# Designing a Minibinder for a Nudix Hydrolase Domain

How does a small helical protein hold on to a surface made largely of loops and rich in carboxylates? Water already solvates those charges and exposed peptide groups, so a binder must compensate for whatever it buries. That is the problem posed by this site on a Nudix hydrolase domain-containing protein.

The target: MATPDFVLALRAKIGTDPLWLPGAIAVVCKDDLVLMVRRSDTGAWTPVTGIIDPGEQPAAAAVRETLEETGVVADPIRLASVDVSGEVVYPNGDRTRFVDLTFRLAWVSGEPYPADGENTEARWFPRDALPEMTAEMRTRVDAGLSDEVSARFKTSPPD

The starting binder, 65 residues in three helices: NEEVEAIHQLMKQYLTEEEVYEVFAEAVKRAKELGIHPKRKDREAYALILAEVAGEMFKEKLLQQ

Modelled complex:
């Protein structure tokens, strides 16, 4: 996973201290299919995810990351959920939490493939036969697949 | 990346879906071994690695005929 320049600049000033970053998660649907990627670093299946750049609208980040990682063009439909991740402690000691904004996106064009090498696979899965993923990520995907109009949110600490 | 997309389309004309996945998996593996990151500064390097791996697969198939 490539670290954006603005994060590197912050780390140069704060070291490994806890950092909050905004993340976008894209639940891209084509009929009954959901776009999933297999991360090259962990081998895990997830929807497309990425860090929102400074000044970038969260929905625009979801669209941009989908295109960059998979070659798929998609339009944002709705905000599906907002939640905070557990703390991630990276091998170099960096401590990061994400404010994750999950969007439902609708496929417009393109066939998925590993467009930028961050993933080894980019594929459609039937929504009733999704690959294994963490319960936390499955909850976000479920929010994106729901017919609910209002975004889901939590009031309890993530811990 | 226009180059990676073009290579992908070419592979689809001659390779099975599984062979296409094999090419991408090998290209990603080689890129990681060379310290090439998928971010924007290394896009051209990734495209070149992909072209090499795809070419090796095409050559392998032709020699099997």
């Amino acid at each position: 996973m490539a670290t954006p320049d603005f994060v590197l600049a912050l780390r140069a000033k704060i070291g490994t201290d806890p950092l909050w970053l905004p993340g976008a998660i894209a639940v891209v649907c084509k009929d009954d299919l959901v776009l999933m990627v297999r991360r090259s670093d962990t081998g895990a299946w997830t929807p497309v995810t990425g860090i929102i750049d400074p000044g970038e609208q969260p929905a625009a980040a979801a669209v941009r990351e989908t295109l960059e990682e998979t070659g798929v063009v998609a339009d944002p439909i709705r905000l599906a959920s907002v939640d905070v991740s557990g703390e991630v402690v990276y091998p170099n000691g960096d401590r990061t939490r994400f404010v994750d904004l999950t969007f439902r996106l609708a496929w417009v064009s393109g066939e998925p493939y590993p467009a930028d090498g961050e993933n080894t696979e980019a594929r459609w899965f039937p929504r009733d036969a999704l690959p294994e993923m963490t319960a936390e990520m499955r909850t976000r995907v479920d929010a994106g697949l729901s017919d609910e109009v209002s975004a889901r949110f939590k009031t309890s600490p993530p811990d | 990346n226009e180059e990676v997309e073009a290579i992908h389309q070419l592979m689809k004309q001659y390779l099975t879906e599984e062979e296409v996945y094999e090419v991408f998996a090998e290209a990603v593996k080689r890129a990681k071994e060379l310290g090439i990151h998928p971010k924007r500064k290394d896009r051209e390097a990734y495209a070149l690695i992909l072209a090499e791996v795809a070419g090796e697969m095409f050559k392998e198939k032709l020699l099997q005929q």

Every structure and binding outcome here is a computer prediction rather than a measurement. Each round changes the parent sequence, meaning the best binder so far.

## Round 1

Is Tyr46→Arg an upgrade on the parent sequence? No, it is a predicted downgrade. From helix 3, Tyr46 hydrogen-bonds to the backbone of target Pro114 and rests against Asp116 and Gly117. The variant cannot be placed reliably, suggesting that positive charge is no substitute for the ring and its hydroxyl.

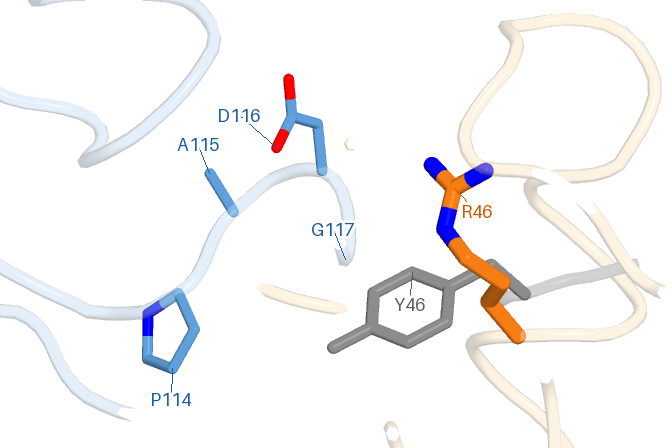
Tyr46→Arg, with the old side chain gray, the new one orange, and target Pro114, Ala115, Asp116 and Gly117 blue. In every panel, a dashed line is a polar contact in that particular model; only those that persist from model to model count as bonds in the text.

## Round 2

Is Tyr21→Ser/Val28→His better, worse or the same? Worse, by prediction. In helix 2, Tyr21 touches target Arg123, while Val28 meets target Gly117 and Thr120. With both replaced, the binding arrangement becomes uncertain, and either change could be responsible.

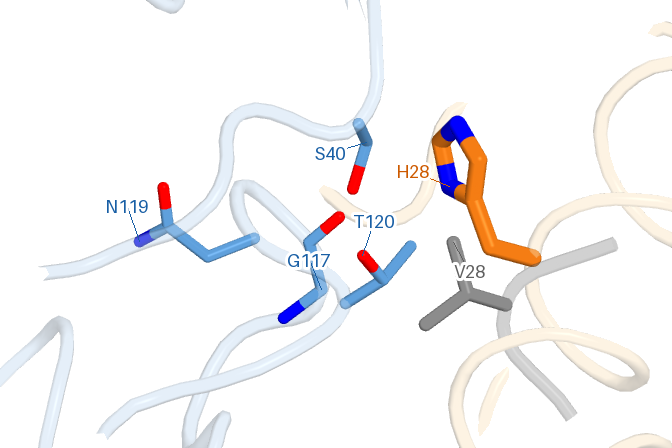
Val28→His beside target Ser40, Gly117, Asn119 and Thr120.

## Round 3

Does His8→Phe make the association less stable? No, the modelled association becomes more stable, and Phe8 is carried forward. Both rings reach from helix 1 to target Tyr113, but phenylalanine is less polar and probably easier to bury. Binder Lys12 also gains a salt bridge to target Glu111, and binder Ala25 meets target Thr120.

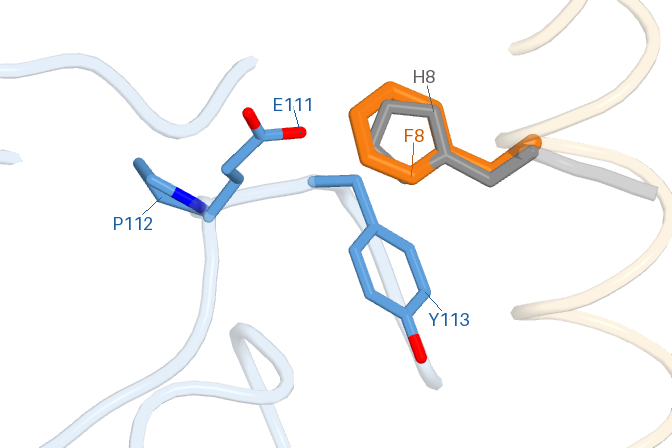
His8→Phe beside target Glu111, Pro112 and Tyr113.

## Round 4

Does Tyr21→Ala/Pro38→Leu compromise binding? No, the prediction roughly matches the parent sequence, which stays. Ala21 gives up target Glu121 and Arg123, while loop position 38 shifts from target Asp116 to Gly117. Binder Lys39 loses salt bridges as binder Arg40 gains one with target Glu68, so losses and gains may cancel.

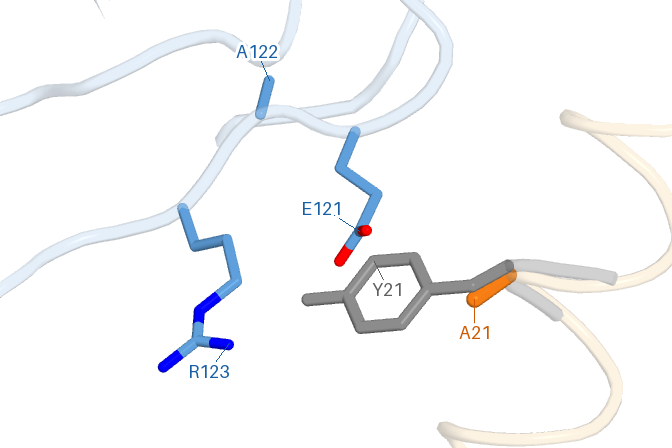
Tyr21→Ala beside target Glu121, Ala122 and Arg123.

## Round 5

Is Asp42→Arg an upgrade? Yes, a large predicted upgrade, and it joins the parent sequence. Asp42, in helix 3, has no steady partner, whereas arginine reaches target Ala2. Binder His37 also gains a backbone hydrogen bond to target Thr3. Both the longer reach and the reversed charge plausibly suit this acidic site.

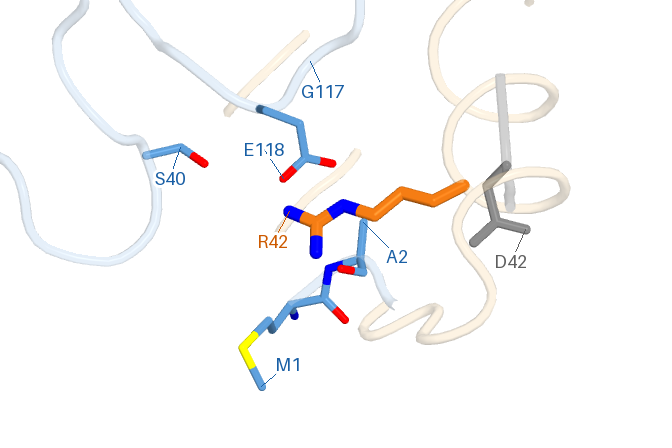
Asp42→Arg, with the old binder laid onto the new pose, near target Met1, Ala2, Gly117 and Glu118.

## Round 6

Does Val28→Ile leave binding better, worse or the same? Far worse, as computed. Isoleucine keeps target Gly117 and Thr120 but loses Asn119, and the binder's backbone hydrogen bonds to target Thr3 disappear. Space here may be so tight that one extra carbon displaces the binder.

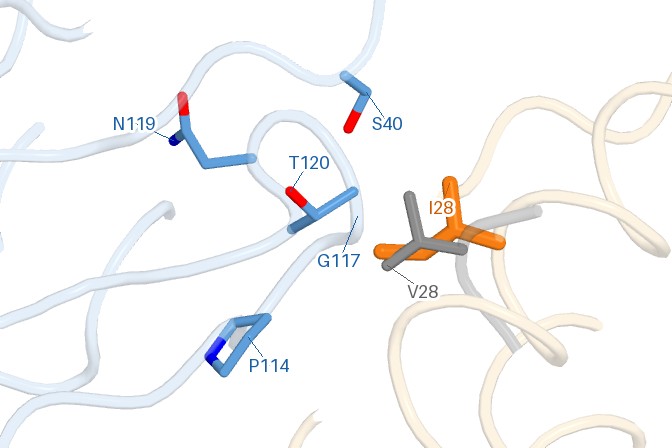
Val28→Ile beside target Gly117, Asn119 and Thr120.

## Round 7

Does Glu5→Arg/Lys39→His destabilize the association? Yes, predicted stability falls sharply. In helix 1, Arg5 leans more fully on target Tyr113 than glutamate does. In helix 3, however, His39 loses lysine's salt bridges to target Glu65 and Glu68 and its backbone bond to Thr3. That looks the likelier cause, though the changes are not separated.

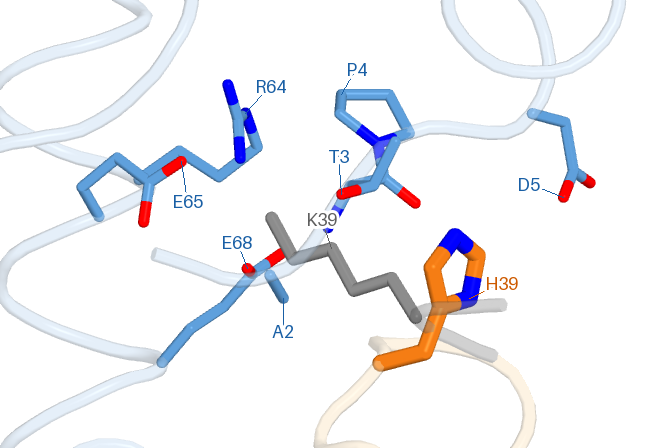
Lys39→His near target Ala2, Thr3, Glu65 and Glu68.

## Round 8

Does Arg43→Val compromise binding? Yes, severely, in the model. Arg43 extends from helix 3 to form salt bridges with target Glu68 and Asp116. Valine, short and uncharged, only grazes target Ala115, presumably leaving those carboxylates without a good partner.

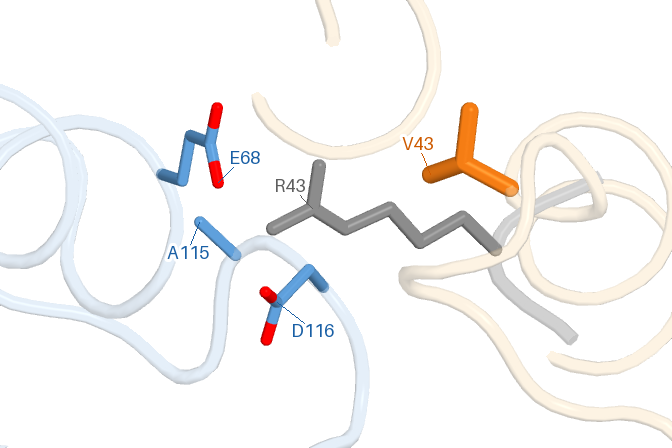
Arg43→Val beside target Glu68, Ala115 and Asp116.

## Round 9

Is Arg42→Ala an upgrade? No, it is a steep predicted downgrade. Alanine cannot reach target Ala2, and binder His37 and Pro38 lose target Thr3 and Leu8, respectively. Merely removing the original negative charge therefore seems insufficient to explain arginine's benefit.

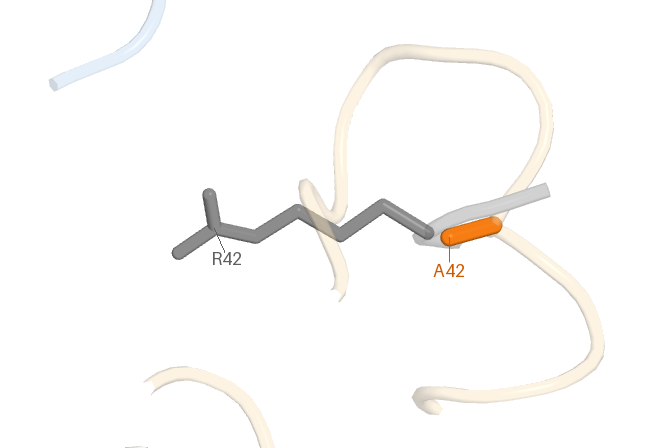
Arg42→Ala, with the old binder laid onto the new pose and no target residue close enough to draw.

## Round 10

And is Arg42→Asn better, worse or the same? Predicted binding is worse. Asparagine also lacks a steady partner, and the same binder loop contacts vanish. New ones, including a salt bridge from binder Arg40 to target Asp53, may soften the loss, but polarity apparently cannot replace length and charge.

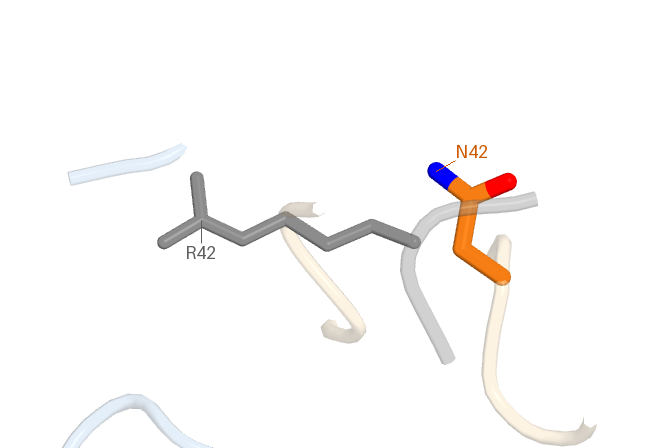
Arg42→Asn, with the old binder laid onto the new pose and no target residue within drawing range.

## Round 11

Does Phe24→Tyr make the association less stable? Yes, much less stable by prediction. Phe24, in helix 2, lies against target Tyr113 and Pro114, while tyrosine retains only Pro114. Binder Tyr21 also loses target Arg123. The added hydroxyl may be too bulky or too polar for this spot.

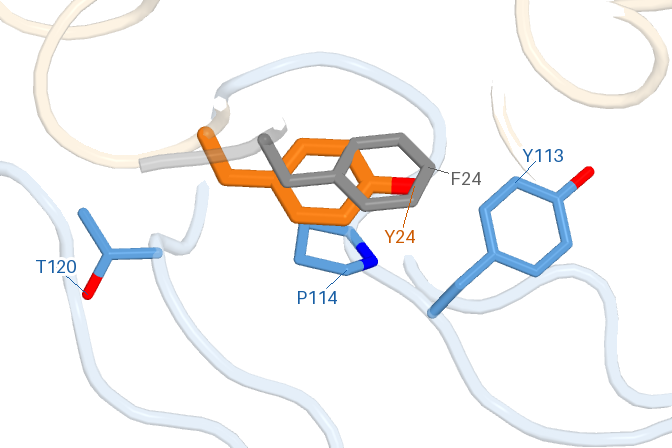
Phe24→Tyr beside target Tyr113, Pro114 and Thr120.

## Round 12

Does Val28→Glu/Tyr46→Ser compromise binding? Yes, predicted binding suffers greatly, and no trustworthy arrangement emerges. Both original residues touch the target loop around Gly117. Adding a carboxylate near an acidic surface could hurt, as could removing the tyrosine ring, and we cannot divide the blame.

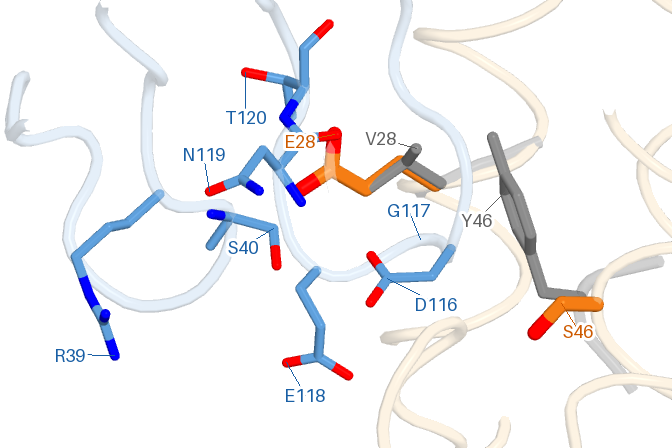
Val28→Glu/Tyr46→Ser laid onto the parent sequence's pose, near target Asp116, Gly117, Asn119 and Thr120.

## Round 13

Is Val28→Ala/Lys32→Asn an upgrade? Yes, a predicted upgrade, and both changes are kept. Ala28 only brushes the surface that valine rests on. Further along helix 2, Asn32 hydrogen-bonds to target Ser40, replacing lysine's bond to that residue's backbone. Binder Arg42 gains a hydrogen bond to the backbone of target Gly117. Smaller side chains may let the helix settle better, though neither change earns the credit alone.

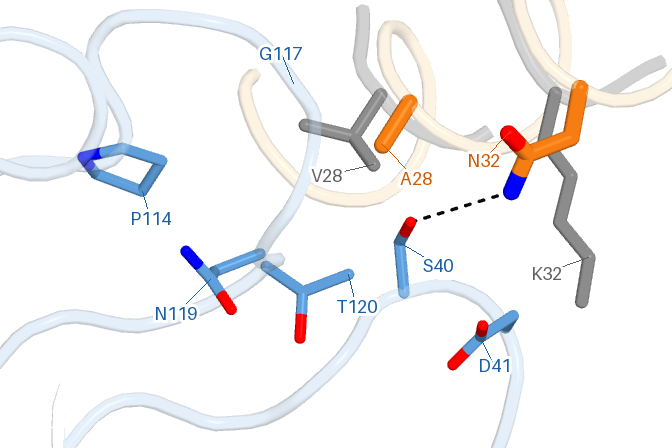
Val28→Ala/Lys32→Asn beside target Ser40, Asp41, Gly117 and Thr120.

## Round 14

Is Lys29→Leu better, worse or the same? About the same in predicted binding, so Lys29 stays. Leucine gives this helix 2 position a new contact with target Thr120, but binder Tyr21, Asn32 and Arg42 lose hydrogen bonds, perhaps offsetting it.

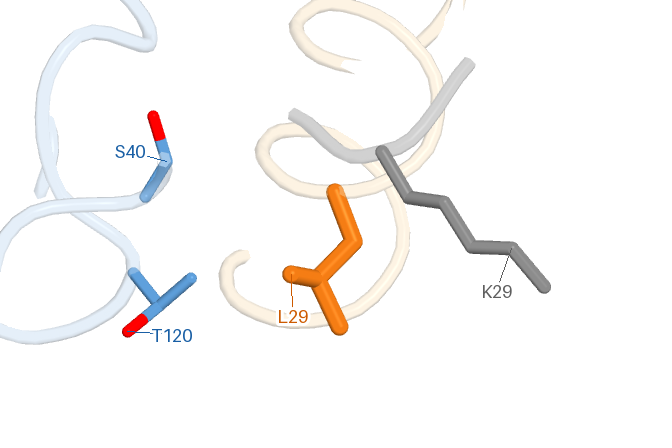
Lys29→Leu near target Ser40 and Thr120.

## Round 15

Does Phe24→Val destabilize the association? Yes, the computed loss is large. Valine keeps target Pro114 and picks up Thr120 but misses Tyr113, while binder Phe8 and Lys12 lose target Glu111. Together with the tyrosine result, this suggests a space fitted to a plain phenyl ring.

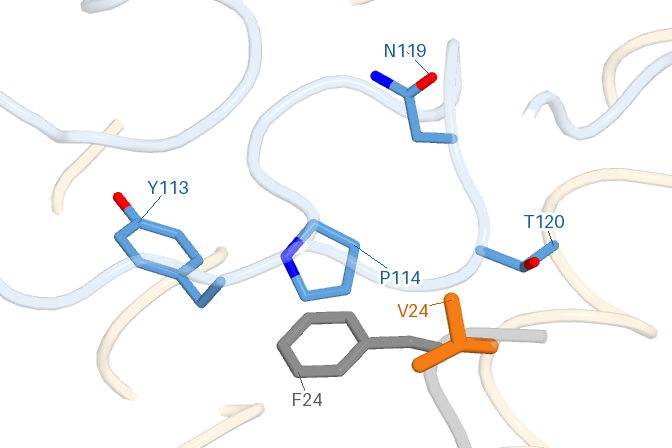
Phe24→Val beside target Tyr113, Pro114, Asn119 and Thr120.

## Round 16

Does Thr16→Asn compromise binding? No, it is predicted to be about level with the parent sequence, and it is not adopted. Neither residue at this binder loop position engages the target. A salt bridge appears between binder Glu17 and target Arg123, without evident benefit.

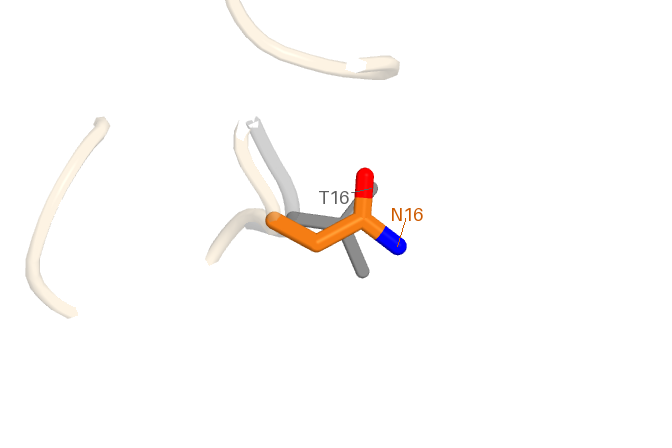
Thr16→Asn, with no target residue near enough to show.

## Round 17

Is Glu5→Asp/Lys39→Arg an upgrade? No, it is a predicted downgrade. Asp5 adds a hydrogen bond to target Tyr113. Arg39 keeps target Thr3 and Glu65 but trades Glu68 for Asp53, and binder Arg40 loses its salt bridge to target Asp5. These mixed contacts do not clearly explain the decline.

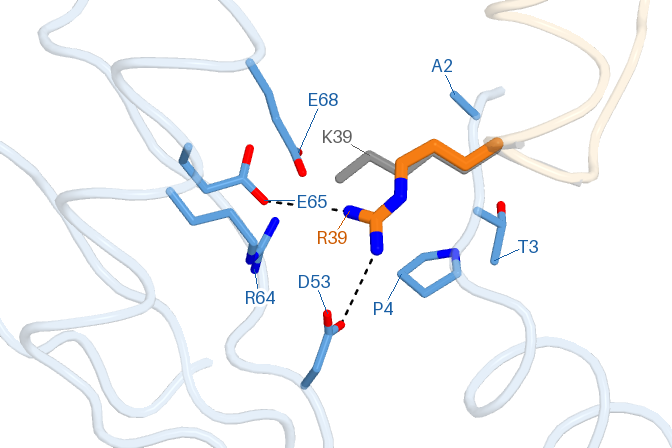
Lys39→Arg near target Thr3, Asp53, Glu65 and Glu68.

## Round 18

Is Arg43→Lys better, worse or the same? Much the same, by prediction, and Arg43 remains. Lysine preserves the salt bridges to target Glu68 and Asp116. Set against valine, it suggests that this position needs a positive charge on a long side chain.

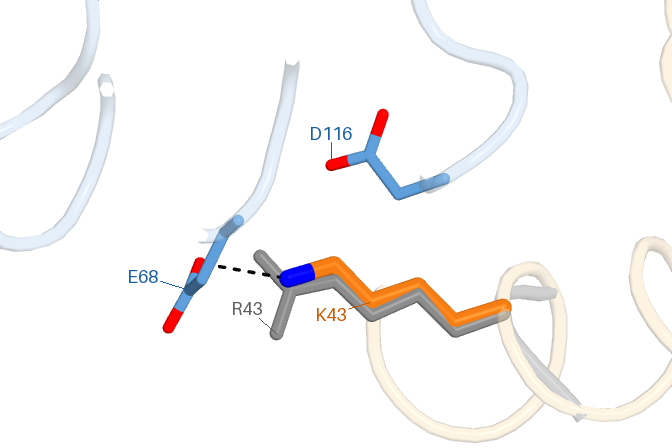
Arg43→Lys beside target Glu68 and Asp116.

## Round 19

Does His37→Ile make the association less stable? No, modelled stability is about the same, and the parent sequence stands. In the binder loop, isoleucine loses the backbone hydrogen bond to target Thr3 and merely skims Thr3 and Leu8. Losing that bond alone therefore probably does not explain the earlier setbacks.

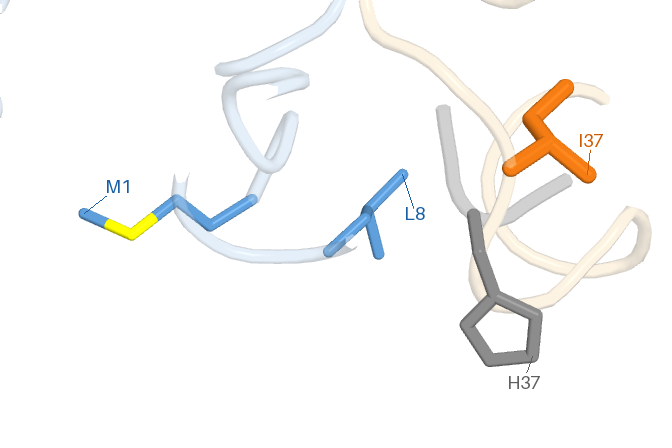
His37→Ile near target Met1 and Leu8.

## What this target wants

The best design comes from round 13 and carries His8→Phe/Val28→Ala/Lys32→Asn/Asp42→Arg. It is predicted to bind far better than the starting binder, with a confidently modelled interface.

Its sequence: NEEVEAIFQLMKQYLTEEEVYEVFAEAAKRANELGIHPKRKRREAYALILAEVAGEMFKEKLLQQ

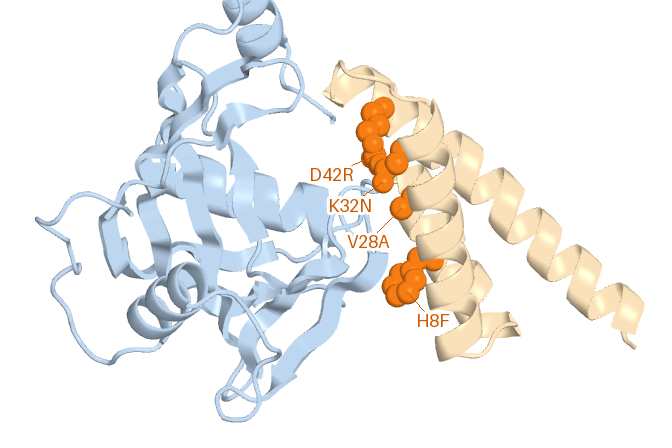
The final complex, with the target pale blue, the binder pale orange and the side chains that differ from the start as orange spheres.

The predictions favor nonpolar rings around target Tyr113 and Pro114, supplied by binder Phe8 and Phe24, with binder Tyr46 hydrogen-bonding to that loop's backbone. They also favor long, positive side chains on helix 3. Binder Lys39 pairs with target Glu65 and Glu68, and either arginine or lysine at 43 pairs with target Glu68 and Asp116. Binder Arg42 reaches both target Ala2 and the backbone of Asp116 and Gly117. On helix 2, a small Ala28 is favored in combination with Asn32, which bonds to target Ser40.

Binder positions 16, 29 and 37 tolerate the substitutions tried. The predictions argue against extra bulk at 28, a hydroxyl or a smaller side chain at 24, short neutral residues at 42 or 43, and replacing Tyr46. Even on this acidic surface, positive charge appears to help only where its side chain fits.